# A nanobody interface on bacterial riboflavin synthase

Riboflavin synthase catalyses the last step in the synthesis of vitamin B2. The target in this study was a bacterial sequence that may represent a single domain of the enzyme, and the binder was a nanobody.

Target sequence: MDKIFTGVVQGTALILKIEENNDHLIHIVQFPEELLTGLAIGDSVSYNGCCLTVAAIDNSHVGFYLFTDTLLKTALGRLAAGDKVNIERVAA

Starting nanobody: QVQLQESGGGLVQAGGSLRLSCAASGSTSNIIFMGWYRQAPGKLRELVAAIVGFPEIYYADSVKGRFTISRDNAKNTVYLQMNSLKAEDTAVYYCNATSFVSYDVEEYWGQGTQVTVSS

Co-folded model of the target and the binder:
């Protein structure tokens, strides 16, 4: 019965590190436990209102790729390490 | 360490097709990104297509509808099918991969394969 509950989970997460990799950014973000339960690589999350895919998970550290078109269409390129972001996702 | 081996480049007439392959070897279990960049003479290197977080796929606007990136089920090889090739697709194409381990990101590059589209 581990798939009975569904709902929206929301909270804030802390940007630990931003890596510049050619023409895209990689955000390494520390998620609180509430946002980690049931989270998997490939899941889609709202990240300050922008839909991003979870590219990596290592313990509480979650990785996101921000490609050029995302950076051009959103304000995500103005974020820095130490900033908090709003996360919203469907709980499994 | 990850090693990337590209193949499939060459000379092709405009409107033609090529298929590029990139085989990854070594410590491949932590790869979270594999993709293709290209660089034409006198131009900046640009991301062409990528598979991220498996299954998210990215394409540059200039290649959408013409190029298709795909991945082998074993997750060690990616392909770039290039259809309806144009002269502006002429470039060196580089395979690129990124791994994510313990809060760190490591990037790997192939040596590049030349694609030349004749008009």
């Amino acid at each position: 019965m581990d798939k009975i509950f569904t709902g929206v989970v929301q909270g804030t997460a802390l940007i630990l590190k931003i890596e510049e990799n050619n023409d895209h950014l990689i955000h390494i973000v520390q998620f609180p436990e509430e946002l980690l339960t049931g989270l998997a690589i490939g899941d889609s999350v709202s990240y300050n209102g922008c839909c991003l895919t979870v590219a990596a998970i290592d313990n509480s550290h979650v990785g996101f790729y921000l490609f050029t078109d995302t950076l051009l269409k959103t304000a995500l390129g103005r974020l820095a390490a130490g900033d908090k972001v709003n996360i919203e996702r469907v709980a499994a | 360490q990850v090693q990337l081996q590209e193949s499939g480049g060459g000379l092709v007439q405009a409107g033609g097709s090529l298929r590029l392959s990139c085989a990854a070897s070594g410590s491949t279990s932590n790869i979270i990104f594999m993709g293709w960049y290209r660089q034409a003479p006198g131009k900046l290197r640009e991301l062409v297509a990528a598979i991220v977080g498996f299954p998210e796929i990215y394409y540059a606007d200039s290649v959408k509808g013409r190029f298709t990136i795909s991945r082998d089920n074993a997750k060690n090889t990616v392909y770039l099918q290039m259809n309806s090739l144009k002269a502006e697709d002429t470039a060196v194409y580089y395979c690129n991969a990124t791994s994510f381990v313990s809060y760190d990101v490591e990037e790997y590059w192939g040596q590049g394969t030349q694609v030349t589209v004749s008009s």

The site lay mainly on the target's β-strands. It combined an aromatic patch of His24, Tyr65 and Phe67 with a nonpolar stretch of Ile26, Ile28 and Ala56, bordered by polar residues including Lys17, Glu19, Thr53 and Asp58. The nanobody's CDR1 and CDR2 loops met the aromatic patch, while CDR3 reached across the nonpolar stretch to the charged border. Residues are numbered sequentially along each chain, without an antibody numbering scheme.

All structures and binding changes described here were computed from modelled interfaces, and none was measured. Each trial made one swap in the running best, which was initially the starting nanobody, and was judged against it.

## CDR1 and CDR2 around the target's Thr53 and Tyr65

The first trial put isoleucine in place of the binder's Gly53, in CDR2, and the variant was predicted to bind the target less well. The glycine had only grazed the target's Ile41 and Ala55, and with isoleucine the model could not settle on a pose for the complex. Glycine takes little room and permits backbone angles that other residues resist, so a branched side chain may have crowded the site or distorted the loop.

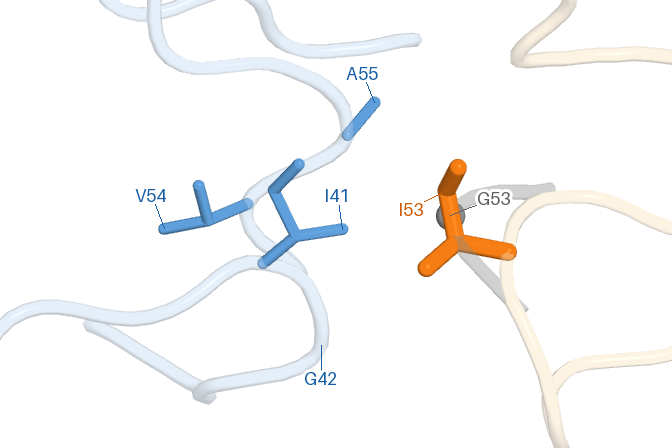
Isoleucine in place of binder Gly53 near target Ile41, Gly42, Val54 and Ala55, with the old residue in gray, the new side chain in orange and the target's residues in blue. The close-ups each come from a single predicted structure, whose polar contacts are dashed; the description keeps to bonds found in a majority of the models.

Aspartate in place of the binder's Phe33, in CDR1, came next, and the computed verdict was detrimental. The phenylalanine had rested against the target's His24, Tyr65 and Phe67, whereas the variant could not be placed reliably. A small, charged group that prefers water was probably a poor substitute for a ring among other rings.

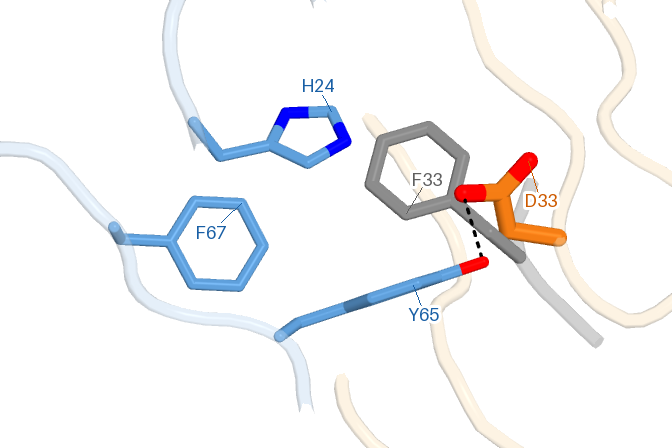
Aspartate in place of binder Phe33, with target His24, Tyr65 and Phe67.

Aspartate in place of Glu56, in the binder's CDR2, weakened predicted binding. The glutamate had both packed against the target's Thr53 and formed a hydrogen bond with it, but the aspartate variant yielded no trustworthy pose. Because the swap kept the charge and removed one methylene group, the loss suggested that reach mattered here.

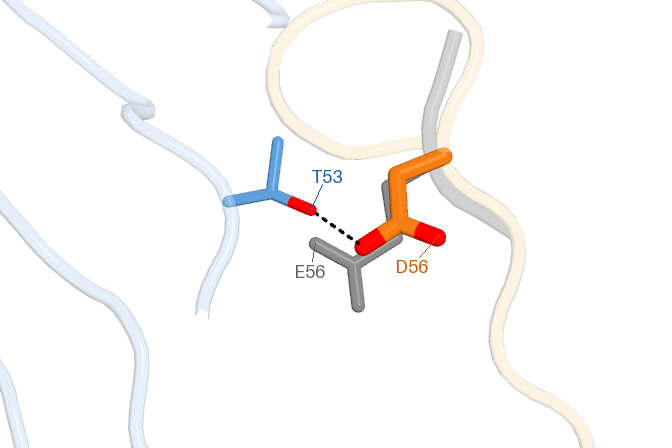
Aspartate in place of binder Glu56, with target Thr53.

With serine in place of the same Glu56, the nanobody was expected to bind worse. The glutamate's contact with target Thr53 again gave way to an uncertain placement. Serine can form hydrogen bonds, but its hydroxyl sits close to the backbone and may have been unable to span the gap. The starting design remained the running best.

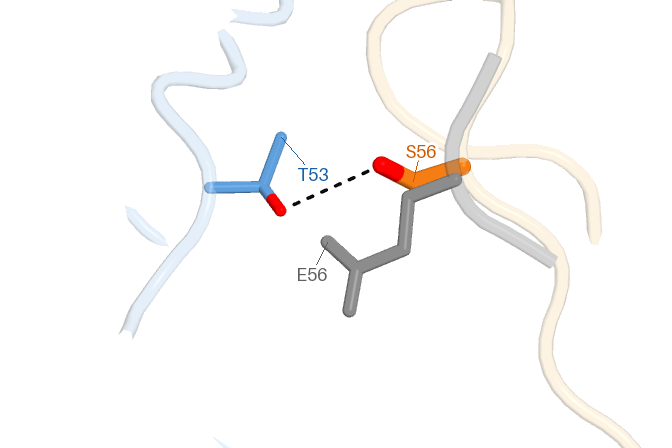
Serine in place of binder Glu56, with target Thr53.

Glutamine in place of Glu56 was scored as beneficial by the model, and this variant became the running best. Glutamine kept the packing on target Thr53, although the hydrogen bond disappeared. Elsewhere, the binder's Thr98 lost its hydrogen bond and packing with target Tyr65, and the binder's Val105 came away from target Ile26. These losses did not explain an improvement. One possibility was that glutamine retained the length of glutamate while avoiding the cost of partly burying a charge.

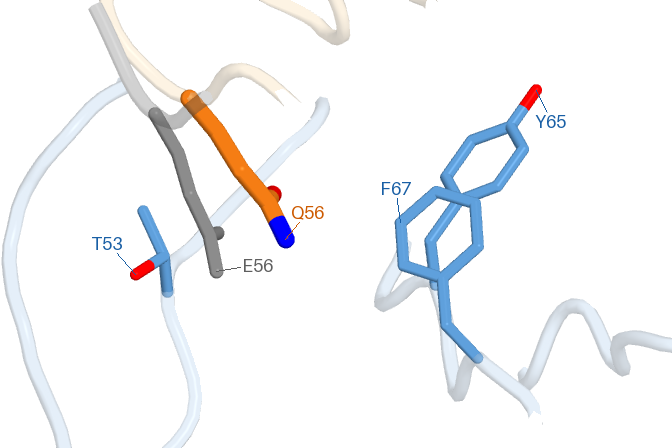
Glutamine in place of binder Glu56, with target Thr53, Tyr65 and Phe67.

In the following trial, isoleucine in place of the binder's Phe33 lowered the predicted strength of binding. In the running best the ring lay against target Tyr65, and without it no dependable pose emerged. Taken with the aspartate result, this suggested that nonpolar character alone was insufficient and that the broad, flat face of the ring mattered.

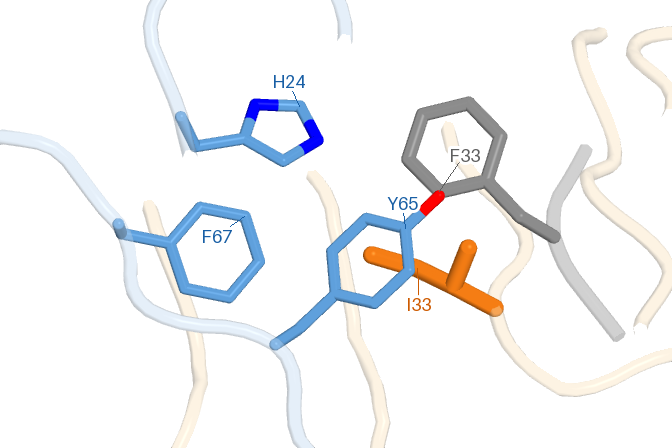
Isoleucine in place of binder Phe33, with target His24, Tyr65 and Phe67.

## The margins of CDR3 and CDR2

The variant with isoleucine in place of the binder's Asp104, in CDR3, was predicted to bind about equally well. The aspartate had formed a salt bridge with target Lys17 in the starting design, but in the running best it merely brushed that lysine, as did the isoleucine. The binder's Tyr37 gained packing and a hydrogen bond with target Asn22, and its Tyr103 gained a backbone hydrogen bond with Lys17, with no net benefit. The charge at position 104 seemed to contribute little in this setting, and the swap was not retained.

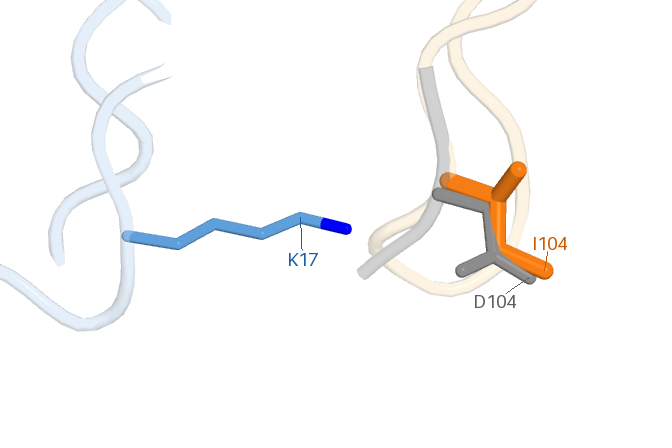
Isoleucine in place of binder Asp104, with target Lys17.

For serine in place of the binder's Phe54, in CDR2, the modelled verdict was strongly detrimental. The phenylalanine had made no consistent contact with the target, yet the serine variant could not be positioned with confidence. Direct contacts therefore offered no explanation. The ring may have supported the shape of CDR2, and through it the neighbouring residues that did meet the target.

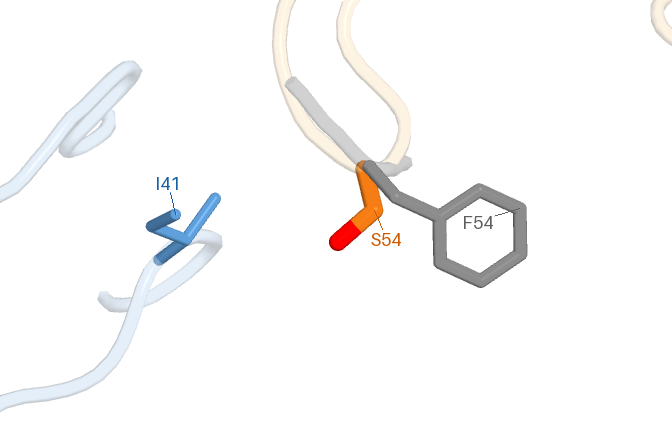
Serine in place of binder Phe54, with target Ile41.

Asparagine in place of Phe54 also weakened computed binding, though less severely. Once again, replacing a residue with no lasting hold on the target left the pose unresolved. Both replacements were smaller and more polar than phenylalanine, which was consistent with a structural role for a bulky nonpolar group. The Gln56 design remained the running best.

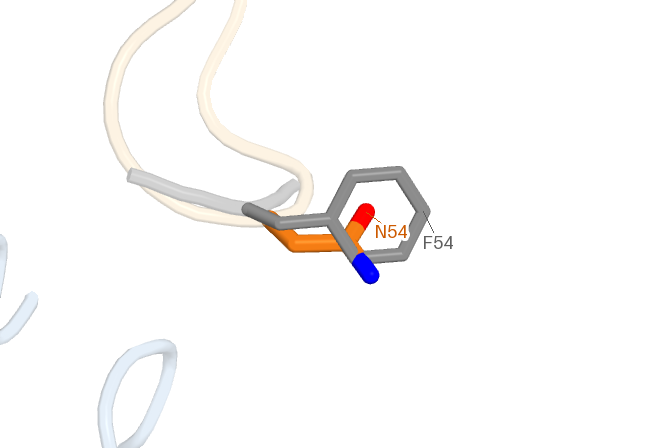
Asparagine in place of binder Phe54, with no target residue near enough to be drawn.

## Beside the target's Tyr65 and Phe67

With aspartate in place of Thr98, in the binder's CDR3, the nanobody was predicted to bind better, and the swap joined Gln56 in the running best. The threonine had by then been only in marginal contact with target Tyr65, whereas the aspartate formed a hydrogen bond with it. A carboxylate is a good acceptor for a tyrosine hydroxyl, which plausibly accounted for the gain. The binder's Val105 also regained its packing on target Ile26. These changes apparently outweighed the approach of binder Asp104 to the similarly charged target Glu19, and the loss of binder Tyr103's contacts with target Leu16 and Lys17.

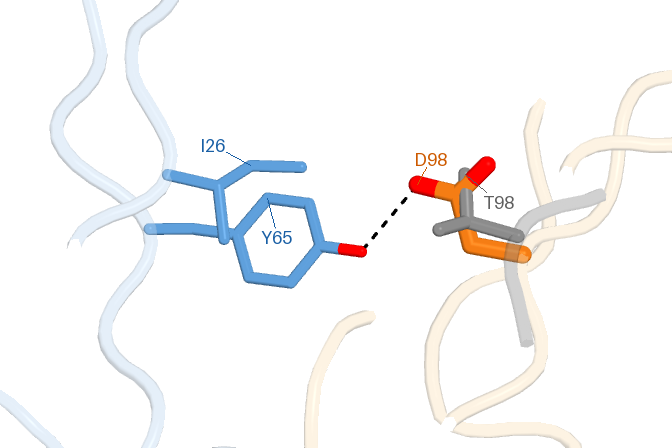
Aspartate in place of binder Thr98, with target Ile26 and Tyr65.

Leucine in place of the binder's new Asp98 was judged by the model to be highly detrimental. The aspartate's hydrogen bond to target Tyr65 could not be reproduced by a hydrocarbon side chain, and no convincing pose was found. Leucine branches at the same point as aspartate, so the result pointed to a need for a polar partner for the tyrosine, although the extra bulk may also have contributed.

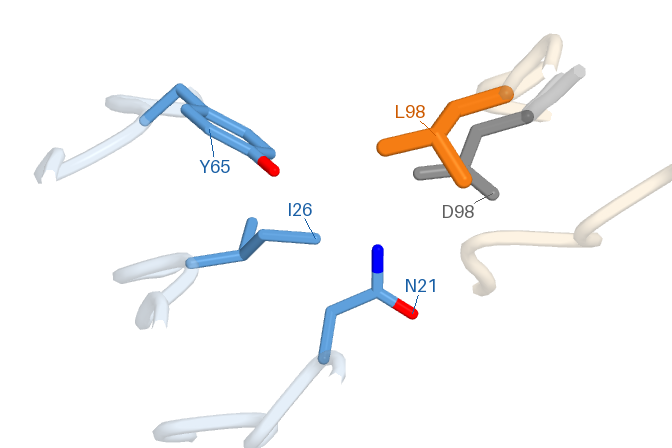
Leucine in place of binder Asp98, with target Asn21, Ile26 and Tyr65.

Histidine in place of the binder's Tyr58, in CDR2, left predicted binding essentially as it was. Both side chains packed against target Phe67. A smaller ring seemed adequate for this contact, and the tyrosine hydroxyl appeared dispensable. The running best kept its tyrosine.

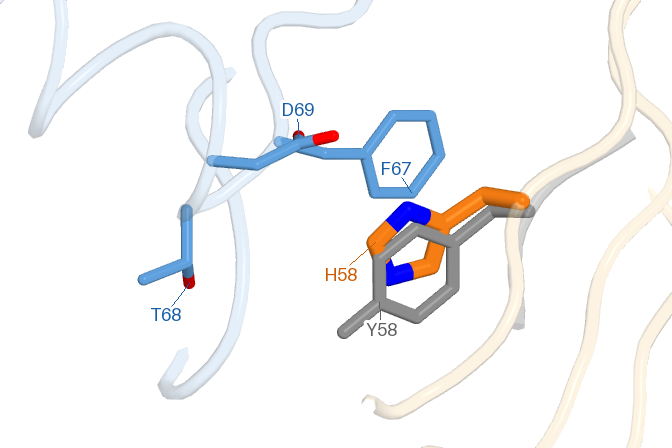
Histidine in place of binder Tyr58, with target Phe67, Thr68 and Asp69.

The variant with threonine in place of the binder's Gln56 was expected to bind worse and was set aside. Threonine still packed on target Thr53, and the binder's Tyr103 even gained packing on target Lys17 and Ile28, so the contacts alone did not account for the decline. The result nevertheless matched those for aspartate and serine, since every shorter side chain tried at position 56 had fared worse than the longer one it replaced.

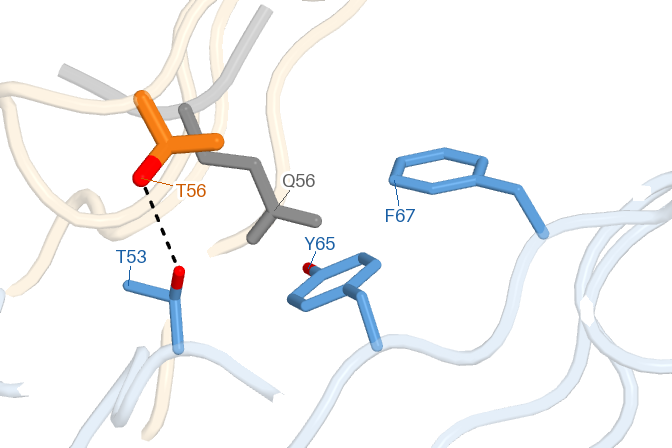
Threonine in place of binder Gln56, with target Thr53, Tyr65 and Phe67.

## The tips of CDR3 and CDR2

Glycine in place of the binder's Tyr103, in CDR3, received a beneficial computed verdict and was carried into the running best. The tyrosine had packed on target Asp58 and His61 and formed a hydrogen bond with target Asn59. The glycine instead made a backbone hydrogen bond with Asp58, while the binder's Phe100 gained packing on His61. The tyrosine's partners had shifted from one design to another, hinting that it had no settled place. Removing it may have allowed the loop to lie closer to the target.

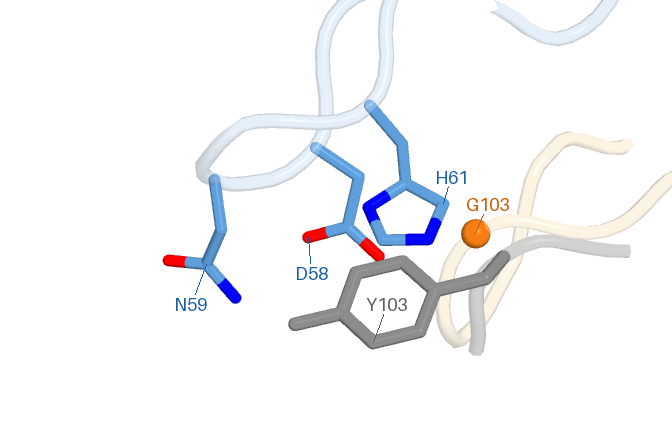
Glycine in place of binder Tyr103, with target Asp58, Asn59 and His61.

Proline in place of the binder's Gly53 reduced predicted binding. The glycine had lightly touched target Ile41, Gly42 and Ala55, whereas proline packed on Ile41. The binder's Phe54 also gained packing on Gly42, and its Gln56 gained a hydrogen bond to the backbone of target Tyr65. The added contacts did not explain the decline. As with isoleucine, the likelier cause was that this part of CDR2 depended on the small size or backbone freedom of glycine.

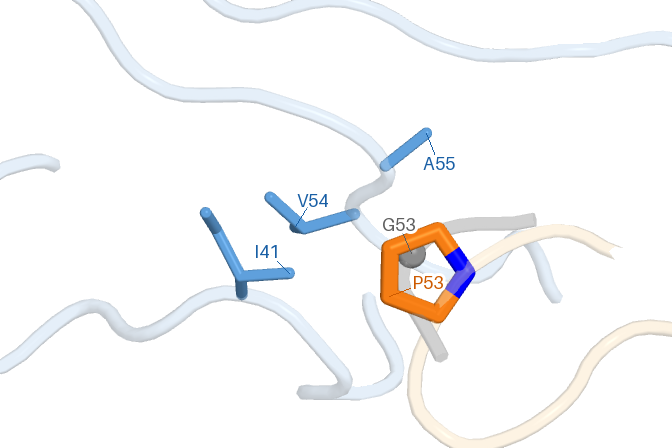
Proline in place of binder Gly53, with target Ile41, Val54 and Ala55.

With phenylalanine in place of the binder's Ser102, in CDR3, the nanobody was modelled as binding about as well as before, and the running best was unchanged. Both residues formed a backbone hydrogen bond with target Asp58. Since that interaction did not require a particular side chain, it was reasonable that even a large ring made little difference.

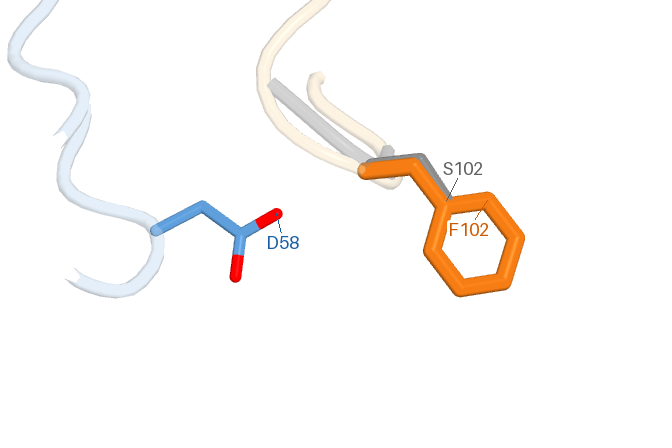
Phenylalanine in place of binder Ser102, with target Asp58.

Leucine in place of the binder's Val101, also in CDR3, was scored as detrimental to predicted binding. Neither residue did more than skim target Asp58, and the binder's Asp104 moved away from the like charge of target Glu19, which would ordinarily help. The contacts thus left the result unexplained. Valine, which branches next to the backbone, may have held the loop in a more suitable shape.

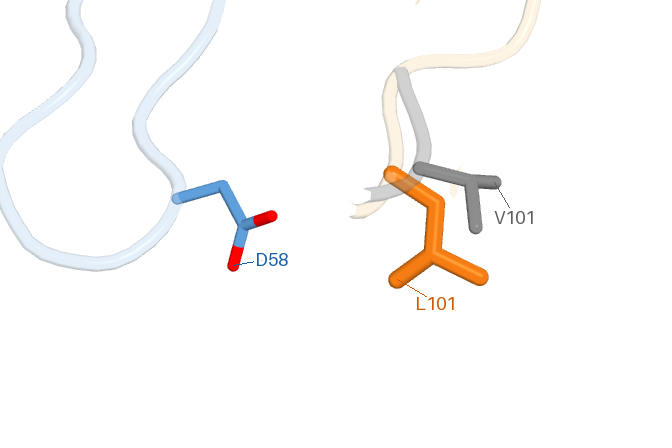
Leucine in place of binder Val101, with target Asp58.

## The resulting interface

The best design overall carried glutamine in place of Glu56, aspartate in place of Thr98 and glycine in place of Tyr103. It was predicted to bind far better than the starting nanobody, although its modelled interface was only moderately confident.

Final nanobody: QVQLQESGGGLVQAGGSLRLSCAASGSTSNIIFMGWYRQAPGKLRELVAAIVGFPQIYYADSVKGRFTISRDNAKNTVYLQMNSLKAEDTAVYYCNADSFVSGDVEEYWGQGTQVTVSS

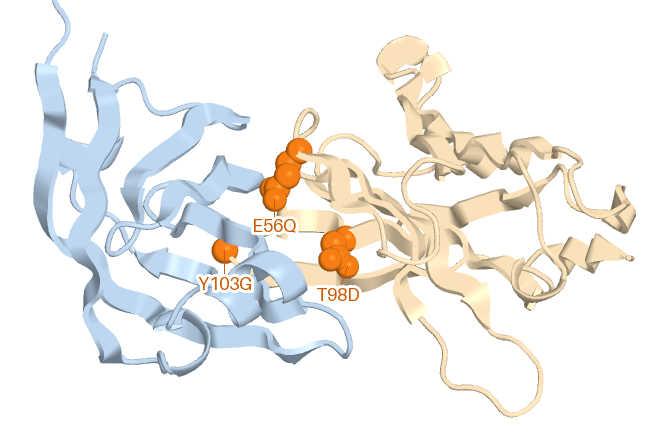
The whole final complex, with the target in pale blue, the binder in pale orange and the side chains that differ from the start as orange spheres.

On the target's aromatic patch, the predictions favored a ring at binder position 33, where phenylalanine met His24, Tyr65 and Phe67. The binder's Ile32, Leu47 and Val52 added packing around the patch, though they were never varied, and either tyrosine or histidine served at position 58. Target Tyr65 was best matched by a hydrogen-bonding aspartate at binder position 98, and target Thr53 by a long, neutral glutamine at binder position 56.

Along CDR3, the untested Phe100 covered target Ile28, Ala56, Ile57, Asp58 and His61, and Val105, also untested, lay on target Glu19 and Ile26. The models favored engaging target Asp58 through the backbone at binder positions 102 and 103, with glycine preferred to tyrosine at 103. The side chains at 102 and 104 appeared more forgiving, although Asp104 paired with target Lys17 in the final model.

The predictions argued against a short side chain at binder position 56, a nonaromatic one at 33 and leucine at 98. They also favored keeping the binder's Gly53, Phe54 and Val101, which scarcely touched the target but may have shaped the loops that did.